# Reading a minibinder's interface with an EthD domain

The target is an EthD domain-containing protein from Mycobacteriales.

Target sequence: MARGMLIVESRPSSEDRRDEFDEWYVEVHMPEVLALDGFVSARRFRPLDGDGPYVSVYDMEGDDIGAIAKSMFAHARNGGFQMSDAMQFDPPPAMRVMELTTDLARAV

Starting 65-residue minibinder: SIEKEILLYQLIMLIFYAQSQGYSEDEVIDLADRLVDDFAKENDVDIDVDVEEVLEMADRVKENQ

Co-folded model of the target and the binder:
């Protein structure tokens, strides 16, 4: 069984909509992704300093990480996700799909 | 390819937003063409995308909202 991640960088459509964007993302969008087969957990990060994108990391687990990701993209194309114009679409969110190769923990 | 899937999703999101903001069809097509060009350059890939087909997909997304 393979493990991987979908990493998404996204921004609010405007500064005055930042809280709306974050609330929609956490309460609506992330749960919708996690309801799909093969998505097992997610973490979300805001920029520590200044003016960077938020980062969401979705952990994937299954026989084929590429197939899990492609199934999510197909769900999106079929209108499966509730959209929000509080998220910046120009440019759209940057995304990467990656397979886990090494999982190390800090030694004692 | 995963890269093509990402680009298609990005295009759908861009078109959905531009339409929600009242952009004309010509403005939407210009934005979509720019995104494809920027994506291809940034990722050093040649991805063949039918923008008219993507517009139809974006219409489906809008219908399901």
């Amino acid at each position: 069984m393979a493990r991987g991640m979908l990493i998404v960088e996204s921004r609010p459509s405007s500064e005055d909509r930042r809280d709306e964007f974050d609330e929609w993302y956490v309460e609506v969008h992330m749960p919708e992704v996690l309801a799909l087969d093969g998505f097992v957990s997610a973490r979300r990060f805001r920029p520590l300093d200044g003016d960077g994108p938020y980062v969401s990391v979705y952990d994937m687990e299954g026989d084929d990480i590429g197939a899990i990701a492609k199934s999510m993209f197909a769900h999106a194309r079929n209108g499966g996700f509730q959209m929000s114009d509080a998220m910046q679409f120009d440019p759209p969110p940057a995304m990467r799909v990656m397979e886990l190769t090494t999982d190390l923990a800090r030694a004692v | 390819s995963i890269e093509k899937e990402i680009l298609l999703y990005q295009l759908i999101m861009l078109i959905f937003y531009a339409q929600s903001q009242g952009y004309s069809e010509d403005e939407v097509i210009d934005l979509a063409d720019r995104l494809v060009d920027d994506f291809a350059k940034e990722n050093d890939v040649d991805i063949d995308v039918d923008v008219e087909e993507v517009l139809e997909m974006a219409d489906r997304v809008k219908e399901n909202q």

All structures and binding effects described here are computed predictions, not measurements.

## The target's loops and the binder's ends

The binder's Tyr17 rests against target Phe89, its Arg34 pairs with target Asp90, and its Met57 touches target Arg77. Should we expect Y17I/R34H/M57R to leave binding intact, or change it?

Change it, for the worse, in the prediction, so the starting design remains the running best. Ile17 still reaches Phe89, but His34 loses the salt bridge and Arg57 puts a positive charge beside Arg77. Either electrostatic change could be responsible.

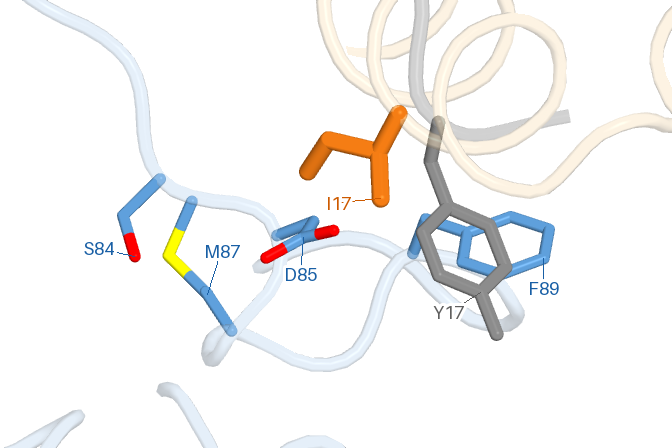
Y17I near target Asp85, Met87 and Phe89, with the old side chain gray, the new one orange and target residues blue. In every panel, a dashed line is a polar contact in that particular model; the text follows the consensus of the predictions, so the two can differ.

In the binder's first helix, Ile2 touches target Lys70 and Val97, and Leu14 touches target Asp90. Does I2E/L14P reduce affinity?

Yes, predicted affinity falls sharply. Glu2 only grazes Val97, Pro14 lies against Phe89 and Pro92, and the binder's Met13 and Leu35 lose contacts with target prolines. Proline lacks the backbone NH a helix needs, so distortion is plausible, though losing Ile2 may also matter.

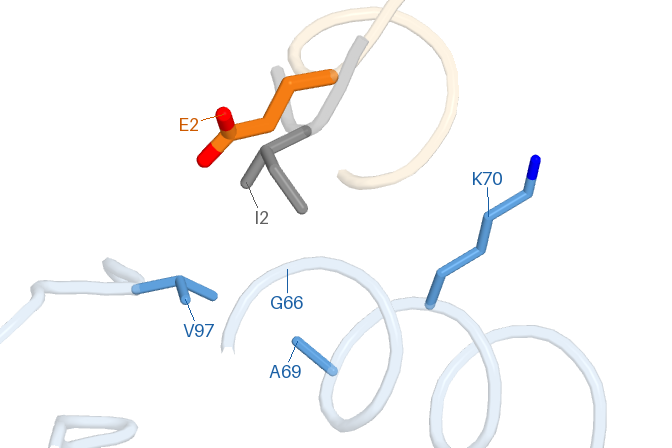
I2E near target Lys70 and Val97.

The binder's terminal Gln65 hydrogen-bonds to the backbone of target Phe81 and Met83. Is the Q65R variant an improvement over the running best?

No, it is a predicted step backward. Arg65 merely brushes the loop, both hydrogen bonds vanish, and binder Phe16 leaves Met83. Glutamine's amide, both donor and acceptor, probably suits this exposed backbone better.

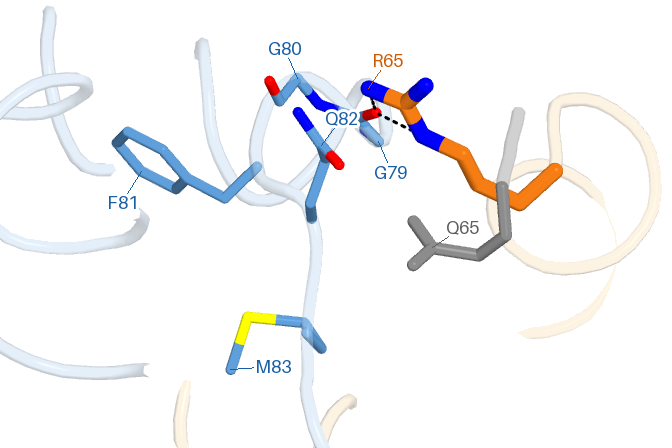
Q65R near target Gly79, Phe81 and Met83.

Binder Gln10 touches target Pro92 and hydrogen-bonds to the backbone of Pro93. Binder Leu14 meets target Asp90, and Val61, in the third helix, meets target Arg77 and Gly79. Does Q10F/L14K/V61N strengthen binding?

No, predicted binding gets much weaker. The binder cannot be placed reliably, so there are no contacts to interpret. Phenylalanine cannot make Gln10's side-chain hydrogen bond, but no single replacement can be blamed.

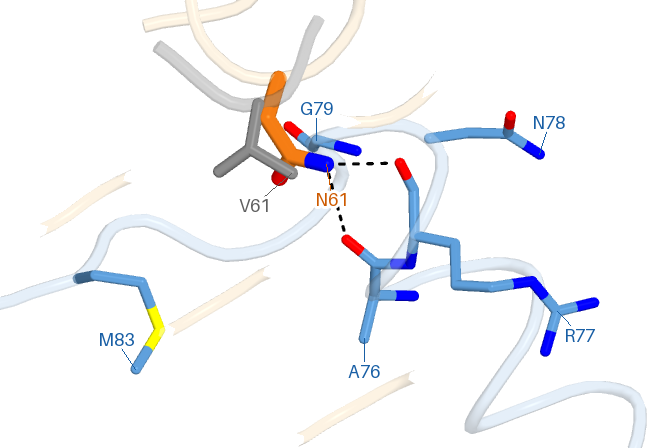
V61N near target Arg77, Asn78 and Gly79.

Binder Leu14, beside target Asp90, now changes alone. Does the L14W variant bind less well than the running best?

Yes, less well, as modelled. Trp14 still touches Asp90, and binder Met13 adds a contact with target Met87. The contacts do not explain the loss; the large ring may simply fit poorly.

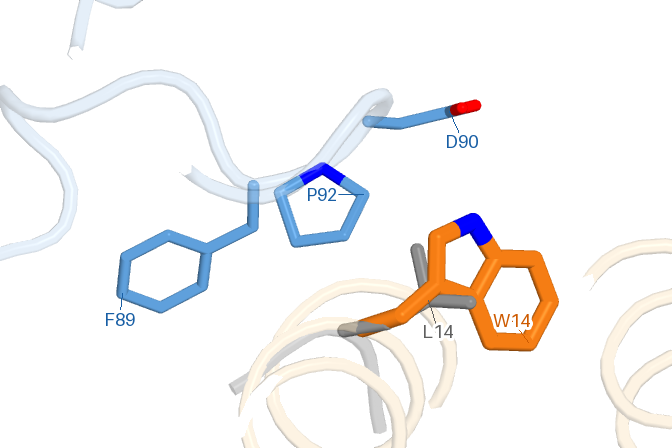
L14W near target Phe89, Asp90 and Pro92.

Binder Arg60 lies against target Asn78, and binder Val61 against target Arg77 and Gly79. Should we expect R60Q/V61S to change binding?

Yes, the prediction changes for the worse. Ser61 hydrogen-bonds to the backbone of Arg77 and Gly79, but Gln60 disengages, and the binder's Phe16, Met57 and Asn64 each lose a contact. The new bonds apparently do not repay the lost packing.

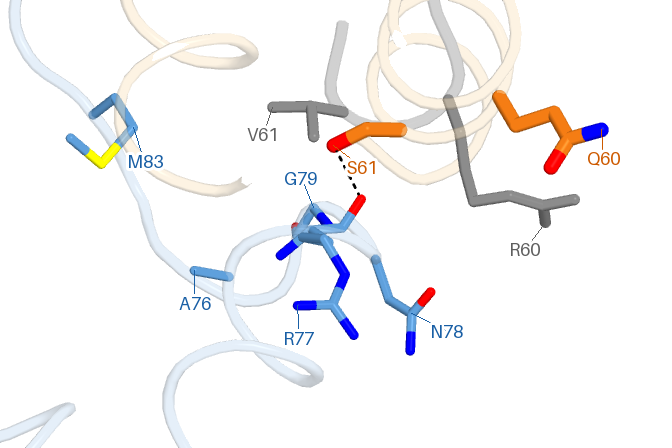
R60Q/V61S near target Arg77, Asn78 and Gly79.

## Around the target's Phe73 helix

Binder Glu5 touches target Lys70 and Phe73 and forms a salt bridge with Arg77. Does E5D reduce affinity?

No, it raises predicted affinity, and this variant becomes the running best. Asp5 forms salt bridges with both Lys70 and Arg77 while still touching Phe73. The shorter side chain seems to place its carboxylate where both positive charges can reach it.

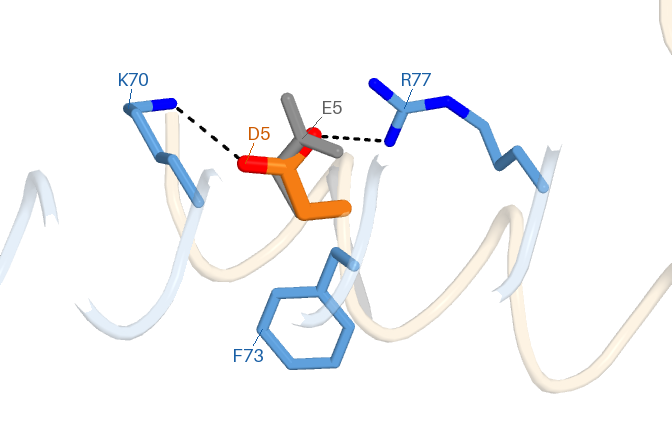
E5D near target Lys70, Phe73 and Arg77.

Binder Asp5 now bridges target Lys70 and Arg77, while binder Val61 touches target Gly79. Is the D5Y/V61T variant an improvement?

No, it is predicted to be a large step backward. Tyr5 lies against Lys70 and Phe73 but forms no salt bridge, and Thr61 makes only glancing contacts. Losing the charge is a likely cause, although Thr61 may contribute.

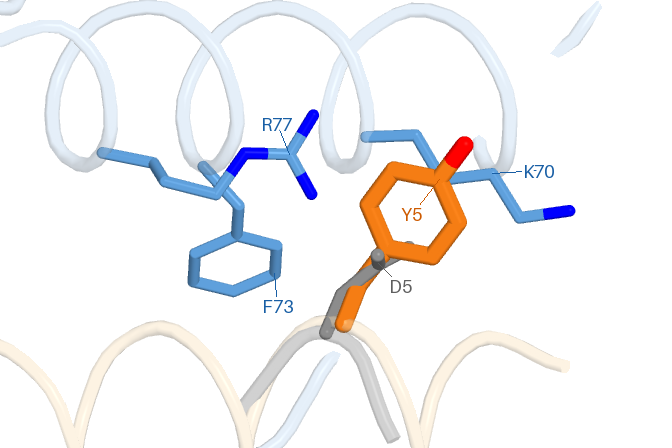
D5Y near target Lys70, Phe73 and Arg77.

Binder Ile12 touches target Arg77. Binder Asn64 touches target Gly79 and hydrogen-bonds to the Asn78 backbone, while Gln65 holds the backbone of target Phe81 and Met83. Does I12R/N64K/Q65E strengthen binding?

No, computed binding gets weaker. Arg12 bonds to the Arg77 backbone and Lys64 keeps the Asn78 bond, but Glu65 lets go, and binder Met57 and Val61 lose contacts. As with Q65R, losing the terminal hydrogen bonds may be costly.

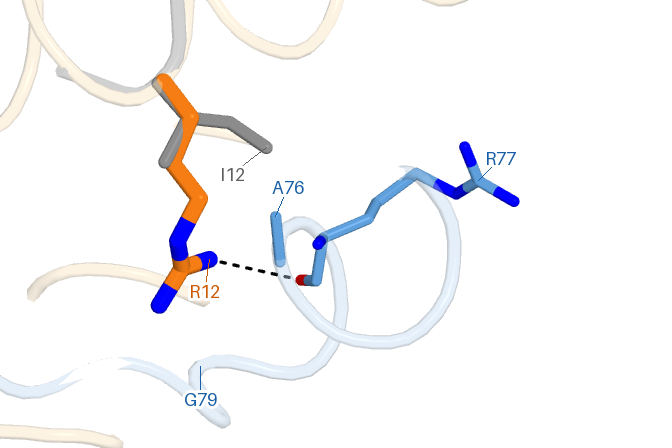
I12R near target Ala76, Arg77 and Gly79.

Binder Leu8 only skims target Arg77, and binder Asn64 engages target Asn78 and Gly79. Does the L8E/N64R variant bind less well than the running best?

No, it is predicted to bind better, and both replacements carry forward. Arg64 keeps Asn64's contacts, Glu8 still only skims Arg77, and binder Val61 gains target Met83. A negative charge near Arg77 might help, but the contacts offer little explanation and neither replacement is isolated.

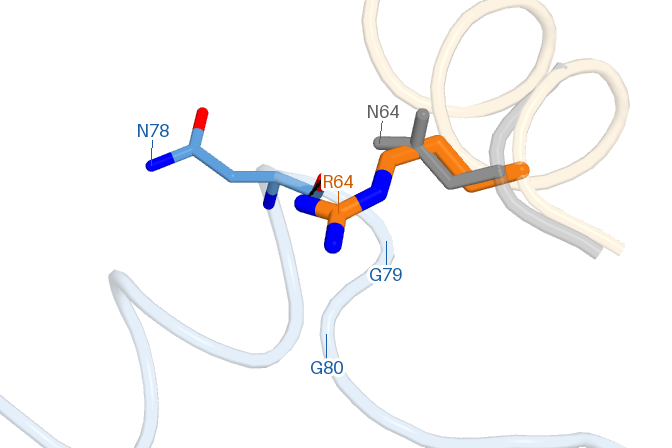
N64R near target Asn78, Gly79 and Gly80.

Binder Asp5 pairs with target Lys70 and Arg77. In the running best, binder Phe16 touches target Met83 and Phe89, and Tyr17 touches target Phe89 and Asp90. Should we expect D5E/F16R/Y17H to leave binding intact?

No, predicted binding changes greatly for the worse. Glu5 keeps only the Arg77 salt bridge, Arg16 finds no lasting partner, and His17 retains just Phe89. Binder Gln65 also loses its hydrogen bonds. Several parts of the interface suffer together, so the cause cannot be assigned.

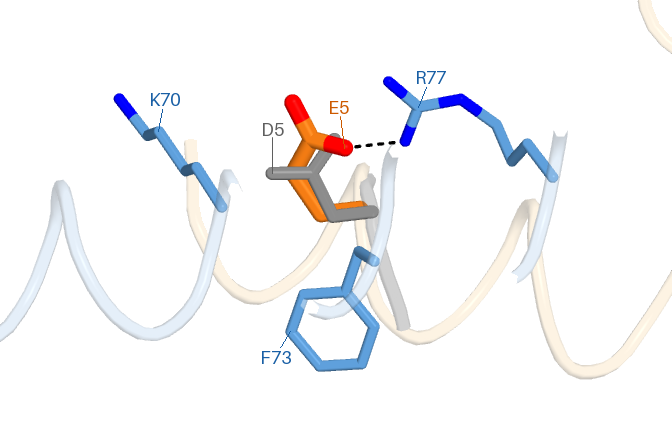
D5E near target Lys70, Phe73 and Arg77.

Binder Ile6 sits against target Phe73 and Met95. Does I6Q reduce affinity?

Yes, predicted affinity drops steeply. Gln6 keeps Phe73 but loses Met95, and binder Met13 leaves target Pro92 and Pro93. A new salt bridge from binder Glu8 to target Arg77 does not compensate. This hydrophobic patch probably accommodates a polar amide poorly.

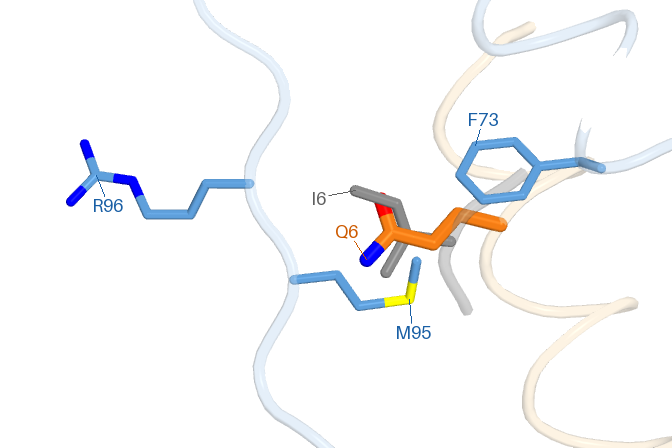
I6Q near target Phe73 and Met95.

## The target's loop from Met83 to Pro93

Binder Ile6 touches target Phe73 and Met95, Gln10 bonds to the target's Pro93 backbone, and Leu14 meets target Asp90. Is the I6L/Q10Y/L14R variant an improvement?

No, it is a large step backward in the prediction. Leu6 keeps both partners and Arg14 gains a salt bridge with Asp90, but Tyr10 lacks the backbone bond, and binder Leu35 leaves target Pro92. Crowding near the prolines may outweigh the new charge pair.

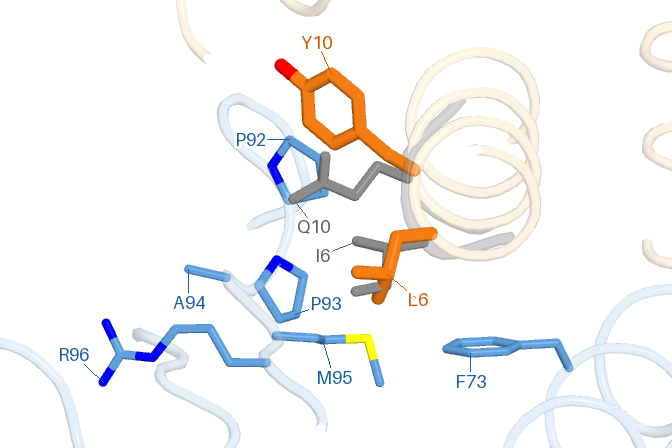
I6L/Q10Y near target Phe73, Pro92, Pro93 and Met95.

Leu31, in the binder's second helix, hardly reaches target Asp90. Does L31R strengthen binding?

No, predicted binding stays about the same, and the replacement is not kept. Arg31 does form a salt bridge with Asp90. It may add little because binder Arg34 already pairs with that charge in the starting design.

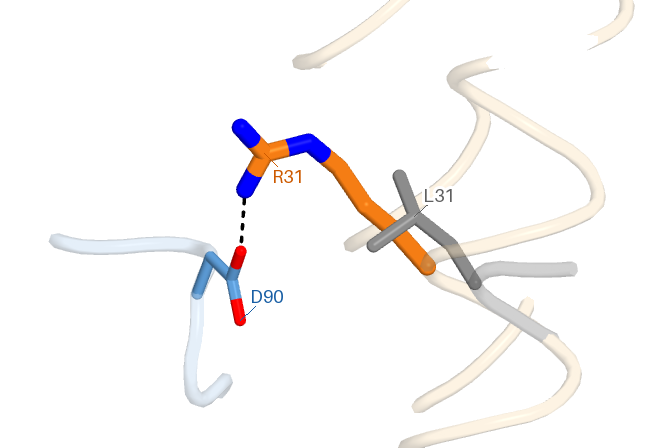
L31R near target Asp90.

Binder Met13 touches target Met83, Phe89, Pro92 and Pro93, and Tyr17 touches target Phe89 and Asp90. Binder Glu53 has no persistent target partner. Does the M13L/Y17H/E53D variant bind less well than the running best?

No, it binds better, as modelled, and becomes the running best. Leu13 trades Phe89 for Met87, His17 trades Asp90 for Met83, and Asp53 stays off the interface. The binder's Leu14, Gln21 and Tyr23 all gain Phe89. The reshaped pair at 13 and 17 may let this loop settle closer, though no replacement earns the credit alone.

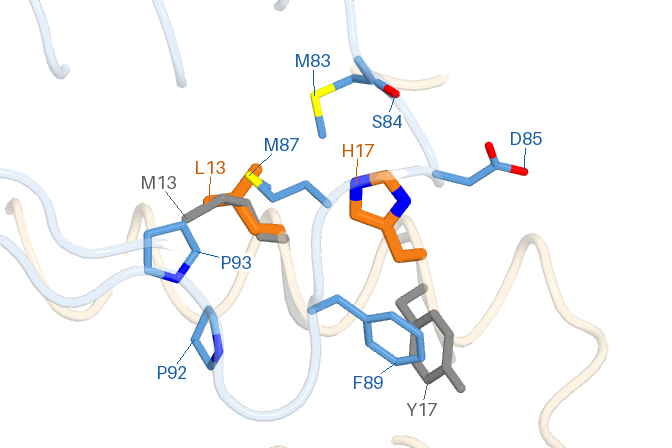
M13L/Y17H near target Met83, Met87, Phe89, Pro92 and Pro93.

Binder Phe16 rests on target Met83, and binder His17 touches target Met83 and Phe89. Should we expect F16R/H17Y to leave binding intact, or change it?

Change it, much for the worse, by prediction. Arg16 disengages and Tyr17 returns to Phe89 and Asp90. Binder Leu13 loses Met83 and Met87, and Leu14 loses Phe89, suggesting that the hydrophobic cluster loosens.

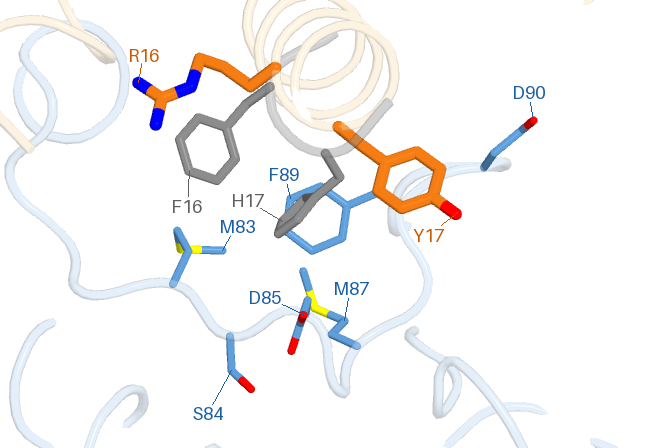
F16R/H17Y near target Met83, Met87, Phe89 and Asp90.

Binder Gln10 bonds to the target's Pro93 backbone. Binder Arg60 now bonds to the target's Arg77 backbone and touches Asn78, while Arg64 touches target Gly79. Does Q10G/R60Q/R64Y reduce affinity?

Yes, computed affinity is greatly reduced. Tyr64 lies against Asn78 and Gly79, but Gly10 and Gln60 make only faint contacts and both hydrogen bonds disappear. Those losses, along with glycine's tendency to destabilize helices, could account for the result.

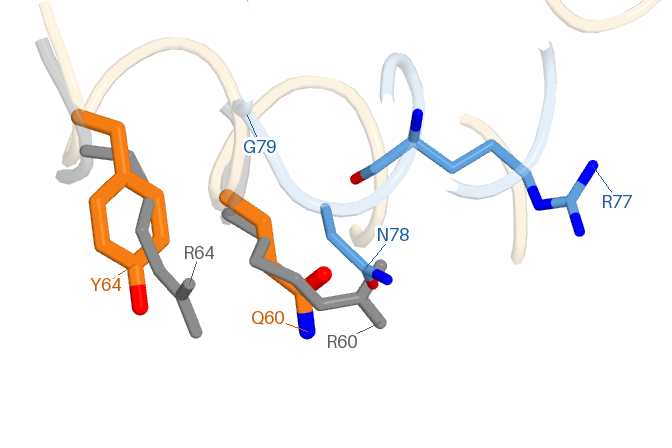
R60Q/R64Y near target Arg77, Asn78 and Gly79.

Binder Phe16, against target Met83, now changes alone. Is the F16R variant an improvement?

No, it is predicted to be far worse. Arg16 scarcely reaches Met83, binder Leu13 again loses Met83 and Met87, and Leu14 loses Phe89. This replacement is enough to cause a large loss and may explain much of the decline in both earlier variants containing it. Methionine likely favors an aromatic neighbor over a charged one.

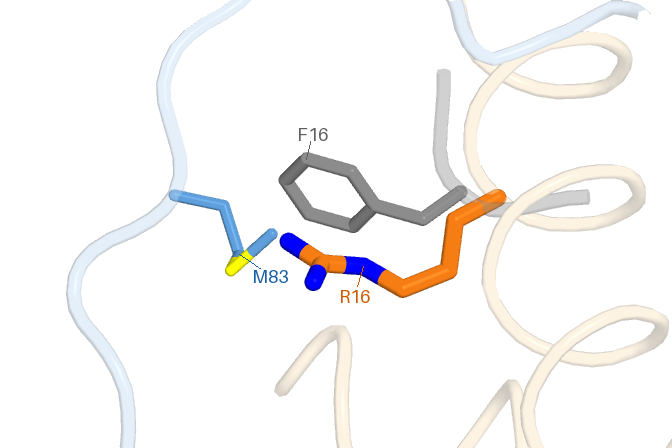
F16R near target Met83.

Binder Leu13 reaches target Met83, Met87, Pro92 and Pro93. Does L13G strengthen binding?

No, predicted binding gets weaker. Gly13 only brushes Met83 and Phe89, and the binder's Leu14, His17 and Gln21 each lose a contact. Removing the side chain probably leaves a hollow in the cluster and makes the helix more flexible.

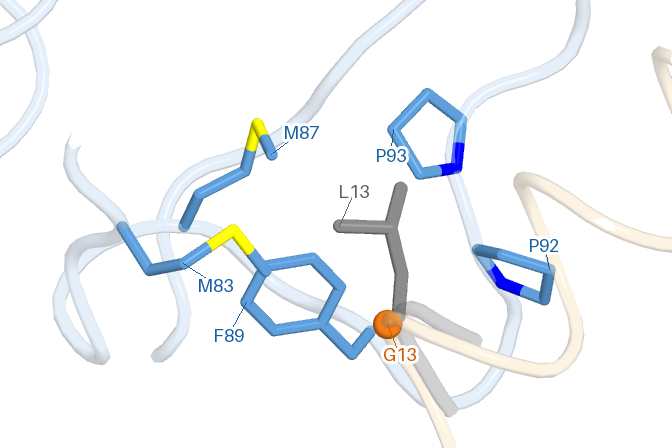
L13G near target Met83, Met87, Pro92 and Pro93.

## What the predictions favor

The best design carries E5D/L8E/M13L/Y17H/E53D/N64R. It is predicted to bind far better than the start, with a confidently modelled interface.

Final sequence: SIEKDILEYQLILLIFHAQSQGYSEDEVIDLADRLVDDFAKENDVDIDVDVEDVLEMADRVKERQ

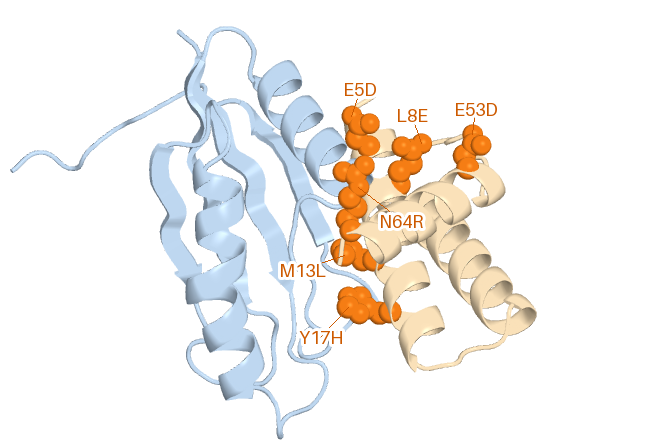
The whole final complex, with the target pale blue, the binder pale orange and side chains that differ from the start as orange spheres.

The binder's first helix carries most of the interface. The predictions favor a short acid at position 5, between target Lys70 and Arg77, and a hydrophobic side chain at 6, against target Phe73 and Met95, which the untested binder Tyr9 also touches. Along the target's Met83 loop they favor Phe16 and a hydrophobic residue at 13, with the pairing of Leu13 and His17 found in the best design. Leucine is preferred to tryptophan at 14.

Polar side chains seem useful where they meet exposed target backbone: binder Gln65 at Phe81 and Met83, and Gln10 at Pro93. The case for Gln10, like that for Arg34, Arg60 and Val61, rests on variants with several replacements.

The predictions disfavor glutamine at 6, arginine at 16 or 65 and glycine at 13, and they suggest avoiding proline within the first helix. An added salt bridge, as at 31, need not help, and new polar contacts are not worth sacrificing existing packing.